# Nanobody design against the iron donor protein CyaY

The target is the iron donor protein CyaY from Alphaproteobacteria.

Target sequence: MGFKKGVQGVISLAMSTAPEKPPFDNFLEETFRFIQERLEEELGDTVEIDRTEDTLSIELEDGQHYYLSTMVIRESIGLSSPLSGRRTFYYDKEKNSWLSIRDNSDLYELLGEEFTTLCGATIRFD

Starting nanobody, numbered sequentially along the chain: QVQLQESGGGLVQPGGSLRLSCSASGSSVSDLAVGWYRQALGKQRELVANIFYKDRTRYIDSVKGRFTISRDNAKNMVYLQMNSLKPEDTAVYFCNAEDIDDDRFSEDADYWGQGTQVTVSS

Structure prediction before any mutation:
């Protein structure tokens, strides 16, 4: 269902007062799509990305692999990183950020730093 | 292995209050990400609230301002204070924990209690 463009207040009211809210899986899809689009924009053909409704698989040119999956009941993202290992992120609505359950680190900052390190170019998810 | 035991459920009138408790054994609650979930009859289990590292909390919109999650590390307990209860809060409430230091993020790496019933009716 479509929201009218530029009606932030109406969207917030609909989310808080409407009998039905957009499913969290739509928000997860938008998150994975955003990550994919940013990586393809910056890395082009040197990255291979496979996205499903609940997973995002990212293979770098050197064979290193990132894997993200959704845990819809927990409203969280699981990350498998070749640099930092496995982490779970929850969405914090007040900060509008995905934060690690372990140390509150930001998913986008972590991914930006790691891809910048691995790929030698500045990559940001802002 | 972490084991979780919920208590504090019961029958309460609309507008009333209950405090749910989650007792943990086998690990310190300070090393766990802890959440309360609920499942109403005929519905899917849904998140209610979480308490994470350094007591950062998260709530679903329908309970924000009414429910407060907290942790008592000395007693190894996590609480859900539920105020201004409504009939739609009627559900079985489950405590869930994830070990922060565990390398797994799958469902097999977390722990659930057996649940406690909360019924809000006049």
């Amino acid at each position: 269902m479509g929201f009218k463009k530029g009606v932030q207040g109406v969207i917030s009211l609909a989310m808080s007062t409407a009998p039905e809210k957009p499913p969290f899986d739509n928000f997860l899809e938008e998150t994975f799509r955003f990550i994919q689009e940013r990586l393809e924009e910056e890395l082009g053909d040197t990255v291979e990305i496979d996205r499903t409704e609940d997973t995002l698989s990212i293979e770098l040119e050197d064979g290193q692999h990132y894997y993200l999956s959704t845990m819809v009941i927990r409203e969280s993202i699981g990350l498998s990183s070749p640099l930092s290992g496995r982490r779970t992120f929850y969405y914090d609505k007040e900060k509008n950020s995905w934060l690690s359950i372990r140390d509150n680190s930001d998913l986008y900052e972590l991914l930006g730093e790691e891809f910048t390190t691995l790929c030698g170019a500045t990559i940001r998810f802002d | 292995q972490v084991q979780l035991q919920e208590s504090g459920g019961g029958l309460v009138q609309p507008g009333g209050s209950l405090r749910l408790s989650c007792s943990a054994s086998g690990s310190s609650v300070s090393d766990l990400a802890v959440g309360w979930y609920r499942q109403a009859l005929g519905k899917q289990r849904e998140l209610v609230a979480n308490i994470f590292y350094k007591d950062r909390t998260r709530y679903i919109d329908s309970v924000k301002g009414r429910f407060t999650i907290s942790r008592d590390n000395a007693k190894n307990m996590v609480y859900l204070q539920m105020n201004s209860l409504k009939p739609e809060d009627t559900a079985v409430y489950f405590c869930n924990a994830e070990d922060i230091d565990d390398d797994r993020f799958s469902e097999d790496a977390d722990y659930w209690g057996q649940g406690t019933q909360v019924t809000v009716s006049s």

All structures and outcomes here are model predictions, not experimental results.

## The CDR2 aromatic contact and the CDR3 loop

The predicted effect of the nanobody changes Phe52→Tyr and Arg104→Gln is a reduction in binding relative to the starting design, which serves as the first template. In CDR2, Tyr52 lies against the target's Tyr90 and Ile101 just as phenylalanine does. In CDR3, Arg104 only grazes the target's Arg86, whereas Gln104 hydrogen-bonds to it through the backbone. The binder's Arg56 loses its packing on Tyr90, but neither change can be singled out as the cause. The template stays.

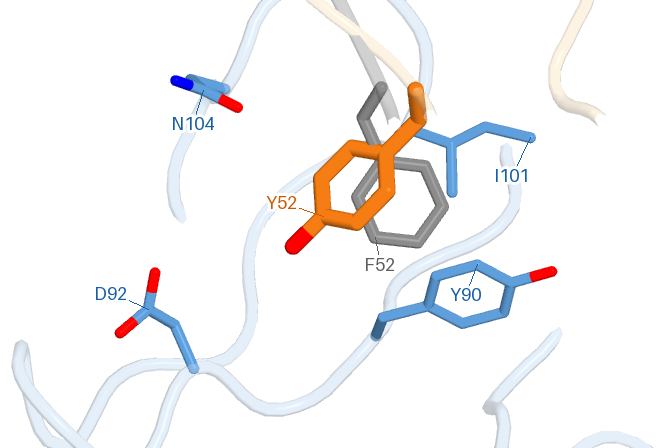
Phe52→Tyr beside the target's Tyr90, Asp92, Ile101 and Asn104, with the old side chain gray, the new one orange and target residues blue. Throughout, dashed lines are the polar contacts of just the one model drawn; the text follows the consensus of the predictions, so the two can differ.

With Ile100→Asp in CDR3, predicted binding comes out stronger than for the template. The isoleucine packs against the target's Arg102 and makes a backbone hydrogen bond to it. The aspartate forms a salt bridge with that arginine, hydrogen-bonds to the backbone of the target's Thr88, and also touches its Arg86, Arg87 and Ile101. A carboxylate probably suits this arginine-rich surface better than a hydrocarbon does. This mutant becomes the template.

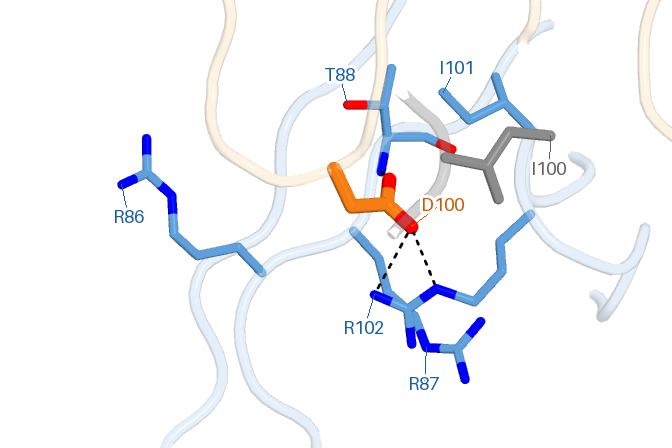
Ile100→Asp among the target's Arg86, Arg87, Thr88, Ile101 and Arg102, with the old binder laid onto the new pose.

After Glu107→Asp, the computed affinity is higher. Glu107 rests on the target's Ile73, while the shorter aspartate has no steady contact in this model. Elsewhere in CDR3, Asp99 gains a backbone hydrogen bond to the target's Arg74 and Asp101 a salt bridge with its Arg86, although the binder's Asn96 loses its bond to Arg74. The benefit may therefore be indirect, through how the loop settles. Asp107 is carried forward.

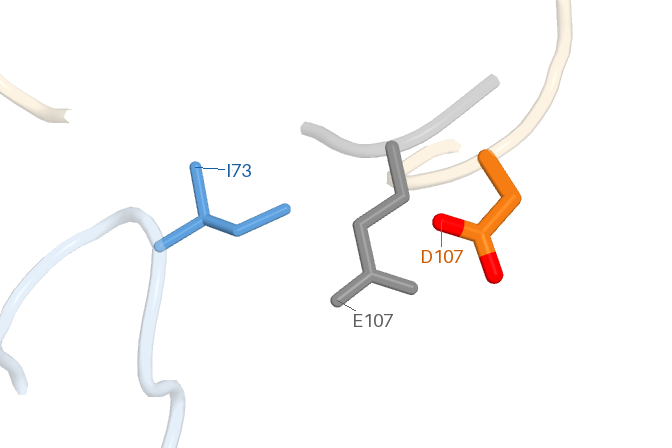
Glu107→Asp near the target's Ile73.

The mutant with Phe52→Leu and Asp103→Glu shows a large loss of predicted affinity. Leu52 still meets the target's Tyr90 and Ile101, and the longer Glu103 turns a marginal contact with the target's Arg86 into a salt bridge. However, the binder's Leu47, Tyr53 and Arg56 lose interactions with the target's Glu75, Asn104 and Asp92, respectively. Leucine may fill the site less well than a flat ring, though the pairing leaves this unproven. Neither change is kept.

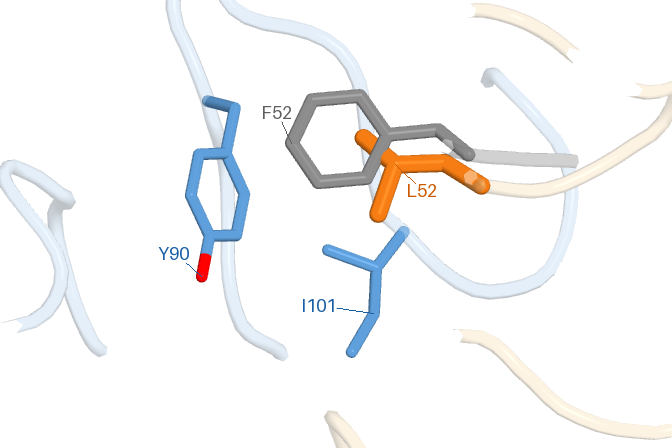
Phe52→Leu against the target's Tyr90 and Ile101.

## CDR1, CDR2 and the middle of CDR3

The modelled effect of Ala33→Leu with Arg58→Leu is a large reduction in binding. In the template, Ala33 of CDR1 only brushes the target's Ile101, while Arg58 of CDR2 hydrogen-bonds to the backbone of the target's Arg74 and Glu75. The mutant cannot be placed with confidence, so its contacts are unknown. A leucine side chain cannot donate those bonds, and added bulk at position 33 could also interfere. The template is unchanged.

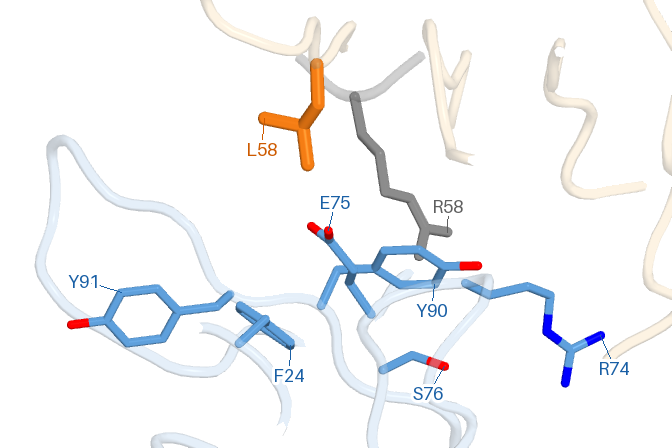
Arg58→Leu with the target's Phe24, Arg74, Glu75, Ser76, Tyr90 and Tyr91.

With Arg104→Gly, binding is predicted to be weaker than for the template. Neither residue holds a steady contact with the target, so direct contacts do not explain this. The loop trades interactions, with the binder's Asp100 and Asp101 losing contacts to the target's Arg86 while its Asp110 gains a salt bridge to Arg74. Arg104 may help shape CDR3, which would also fit the earlier mutant containing glutamine here. The arginine stays.

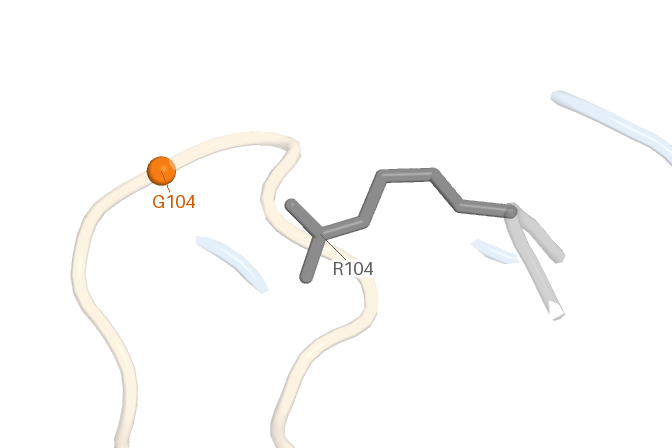
Arg104→Gly, with the old binder laid onto the new pose and no target residue close enough to draw.

After Arg56→Ile and Glu98→Trp, the expected affinity is higher. Arg56 forms a salt bridge with the target's Asp92 but also sits close to the like charge of its Lys95, whereas Ile56 packs against the target's Tyr90, Asp103 and Asn104. In CDR3, Trp98 gives up the glutamate's salt bridge to the target's Arg74 and lies against both that arginine and Ile101.

The pose shifts, and the binder's Tyr53 gains packing and a backbone-to-backbone hydrogen bond with Ile101 while leaving the target's Asp103 and Asn104. Close nonpolar packing seems to be worth more here than the two salt bridges, though this mutant cannot divide the credit. Both changes enter the template.

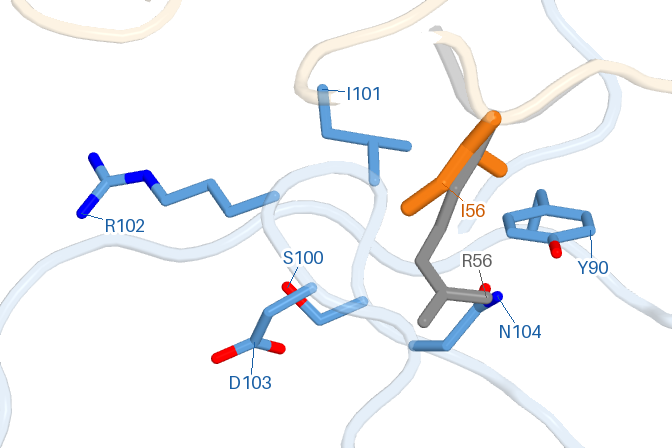
Arg56→Ile beside the target's Tyr90 and Ser100 through Asn104, with the old binder laid onto the new pose.

The Asp102→Tyr mutant is on a par with the template in predicted affinity. Both side chains make only glancing contact with the target's Arg86. Around them, gains and losses may cancel: Trp98 exchanges the target's Ile101 for Met71 and Thr88, and the binder's Asn96 gains a hydrogen bond to Arg74 as its Asp103 and Asp110 lose their salt bridges there. Position 102 looks tolerant, and the template keeps its aspartate.

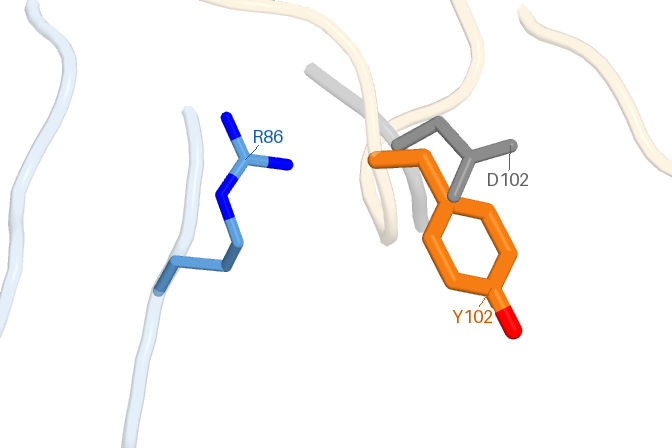
Asp102→Tyr near the target's Arg86.

## Around the target's Ile101 and Tyr90

The computed effect of Trp98→Asp is a large drop in binding. The aspartate makes a salt bridge with the target's Arg74 but lacks the tryptophan's contact with Ile101. The binder's Tyr53 also loses its packing and backbone bond to Ile101. This single change shows that Trp98 matters in the template. Since glutamate and aspartate both belong to lower-ranked designs, a broad ring appears to serve this spot better than a negative charge. Trp98 is retained.

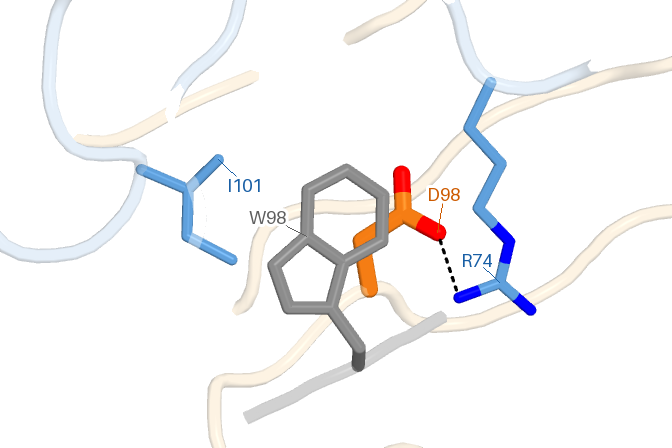
Trp98→Asp with the target's Arg74 and Ile101, the old binder laid onto the new pose.

With Tyr53→Gly and Ile56→Glu, modelled binding is far weaker than for the template. Tyr53 covers the target's Ile101 and Arg102 and bonds to the Ile101 backbone, while glycine scarcely reaches Ile101. Glu56 keeps only a trace of contact with the target's Asn104, giving up the isoleucine's packing on Tyr90 and Asp103. Both changes strip packing from CDR2, and either or both could be responsible. Neither is adopted.

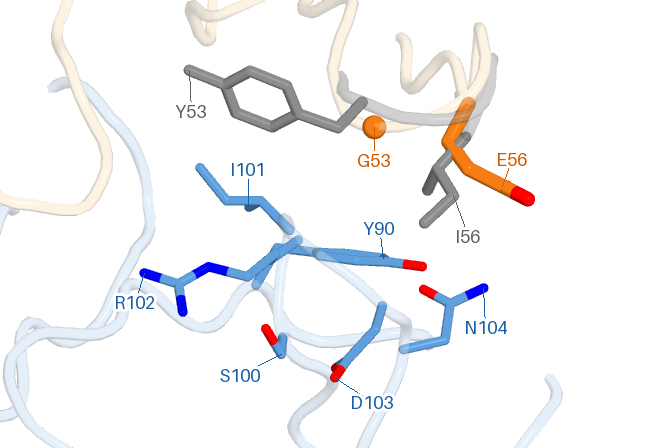
Ile56→Glu and Tyr53→Gly facing the target's Tyr90 and Ser100 through Asn104.

After Lys54→Asp and Arg58→Ala, the predicted affinity is much lower. Lys54 is peripheral, just skimming the target's Arg102 and Asp103. Arg58, in contrast, bonds to the target's Ser76 and the backbone of Arg74 and Glu75, and leans on Tyr90. No reliable pose emerges, as with the earlier pair that removed Arg58. That makes the arginine the likelier cause, without clearing Asp54. The template stands.

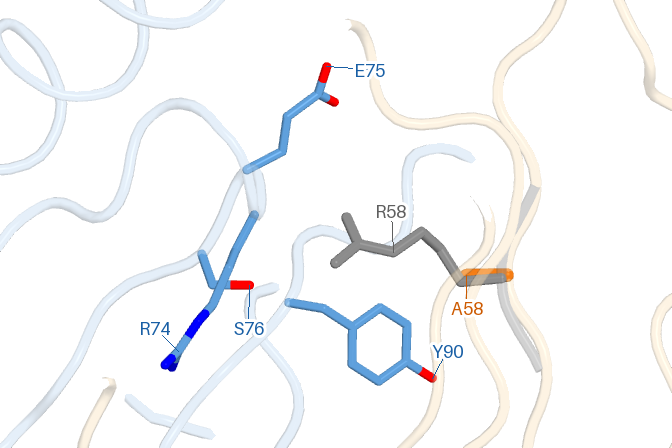
Arg58→Ala with the target's Arg74, Glu75, Ser76 and Tyr90, the mutant laid onto the earlier design's pose.

The mutant with Lys54→Arg and Ile56→Arg gives a large loss in computed affinity. Arg54 makes no lasting contact. Arg56 hydrogen-bonds to the target's Tyr90 and recovers the salt bridge with Asp92, but is again near the target's Lys95. The isoleucine's packing is gone, as is the hold of the binder's Tyr53 on Ile101. Together with the glutamate mutant, this suggests that position 56 prefers a nonpolar side chain to either charge, although no mutant changes it alone. Lys54 and Ile56 stay.

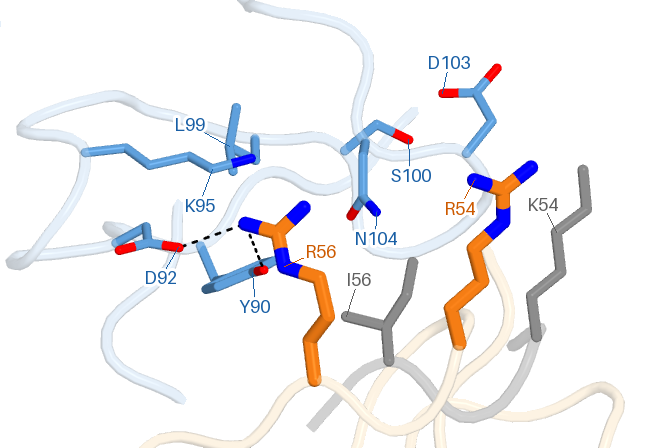
Ile56→Arg and Lys54→Arg with the target's Tyr90, Asp92, Lys95, Leu99, Ser100, Asp103 and Asn104.

## Polar contacts of CDR3 and CDR2

The predicted effect of Asp101→Ser on binding is neutral. The binder's Asp101 makes a backbone hydrogen bond to the target's Arg86 and a salt bridge with its Arg102, whereas serine hardly meets Arg102. That bridge may be dispensable because the binder's Asp100 pairs with the same arginine. The template keeps Asp101.

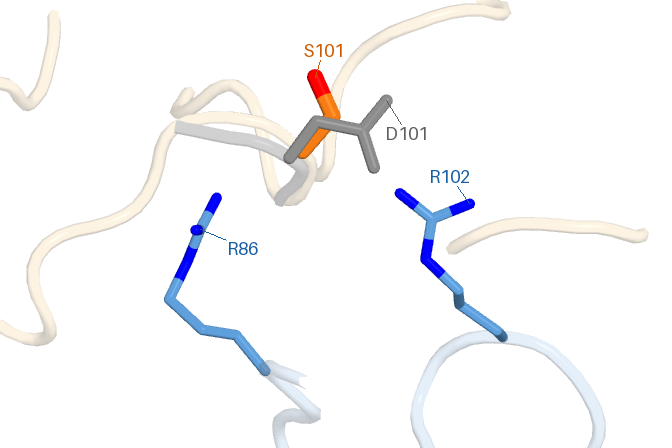
Asp101→Ser near the target's Arg86 and Arg102.

With Arg58→Asn, binding is expected to be weaker than for the template. Asparagine preserves the packing on the target's Tyr90 but makes none of the arginine's hydrogen bonds to Arg74, Glu75 and Ser76, probably because it is too short. The binder's Phe105 also loses contact with the target's Gly78 and Leu79. The change is dropped.

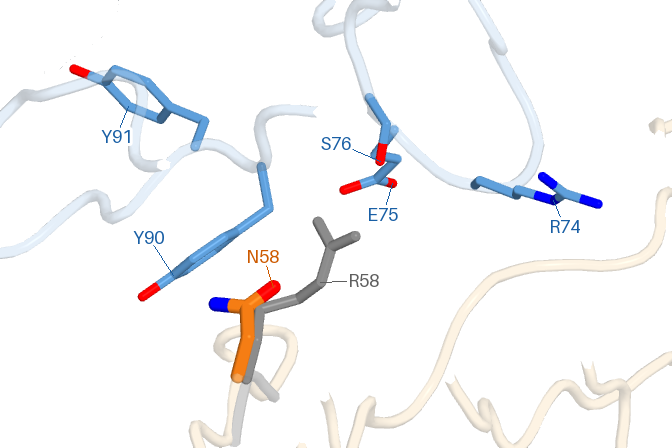
Arg58→Asn with the target's Arg74, Glu75, Ser76, Tyr90 and Tyr91.

After Arg58→Tyr, the modelled affinity is lower. Tyrosine packs on the target's Glu75 and Tyr90 and hydrogen-bonds to Glu75, but does not reproduce the bonds to the backbone or to Ser76. As with asparagine, the binder's Asp103 loses its salt bridge to the target's Arg74. Every replacement at position 58 fits the inference that the site needs both arginine's reach and its several hydrogen-bond donors. Arg58 is kept.

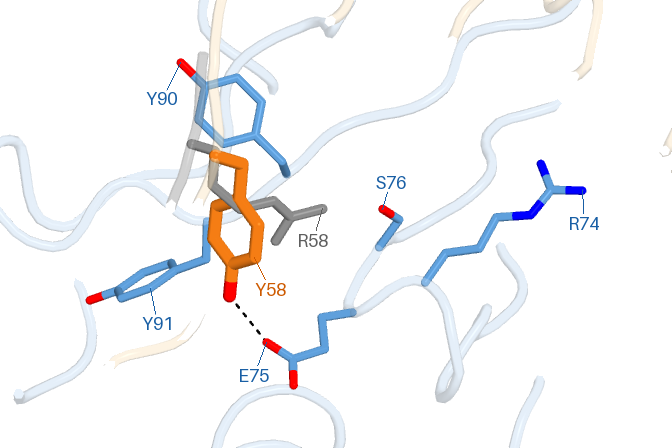
Arg58→Tyr with the target's Arg74, Glu75, Ser76, Tyr90 and Tyr91.

## What the target wants from a binder

The best design carries Arg56→Ile, Glu98→Trp, Ile100→Asp and Glu107→Asp. It is predicted to bind far better than the starting nanobody, and its interface is modelled with confidence.

Final sequence: QVQLQESGGGLVQPGGSLRLSCSASGSSVSDLAVGWYRQALGKQRELVANIFYKDITRYIDSVKGRFTISRDNAKNMVYLQMNSLKPEDTAVYFCNAWDDDDDRFSDDADYWGQGTQVTVSS

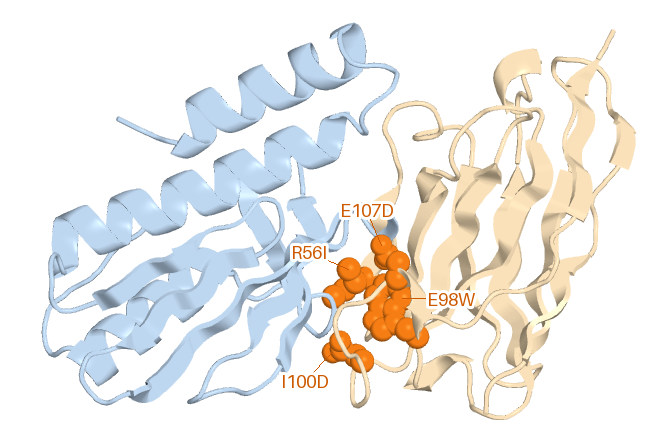
The whole final complex, with the target pale blue, the binder pale orange and the side chains that differ from the start as orange spheres.

The predictions favor aromatic and nonpolar cover over the target's Tyr90 and Ile101, supplied by the binder's Phe52, Tyr53, Ile56 and Trp98. The evidence is most direct for Trp98, since the others change only in pairs. They also favor arginine at binder position 58, bonding to the target's Arg74–Ser76 stretch.

In CDR3, the models prefer aspartate at position 100, facing the target's Arg102, and at position 107. In the final complex, Asp107 joins the binder's Asp103 and Asp110 in salt bridges to the target's Arg74. The binder's Phe105 packs on the target's Ser69, Met71, Gly78, Leu79 and Arg86, and framework residues Asp61 and Lys64 pair with the target's Lys93 and Glu94, but these binder positions are untested. Binder positions 101 and 102 each accept the one substitution tried.

The predictions argue against replacing the binder's Arg58, putting glycine at position 104, thinning the CDR2 aromatics, or trading the packing at positions 56 and 98 for charge, even when that charge forms a salt bridge.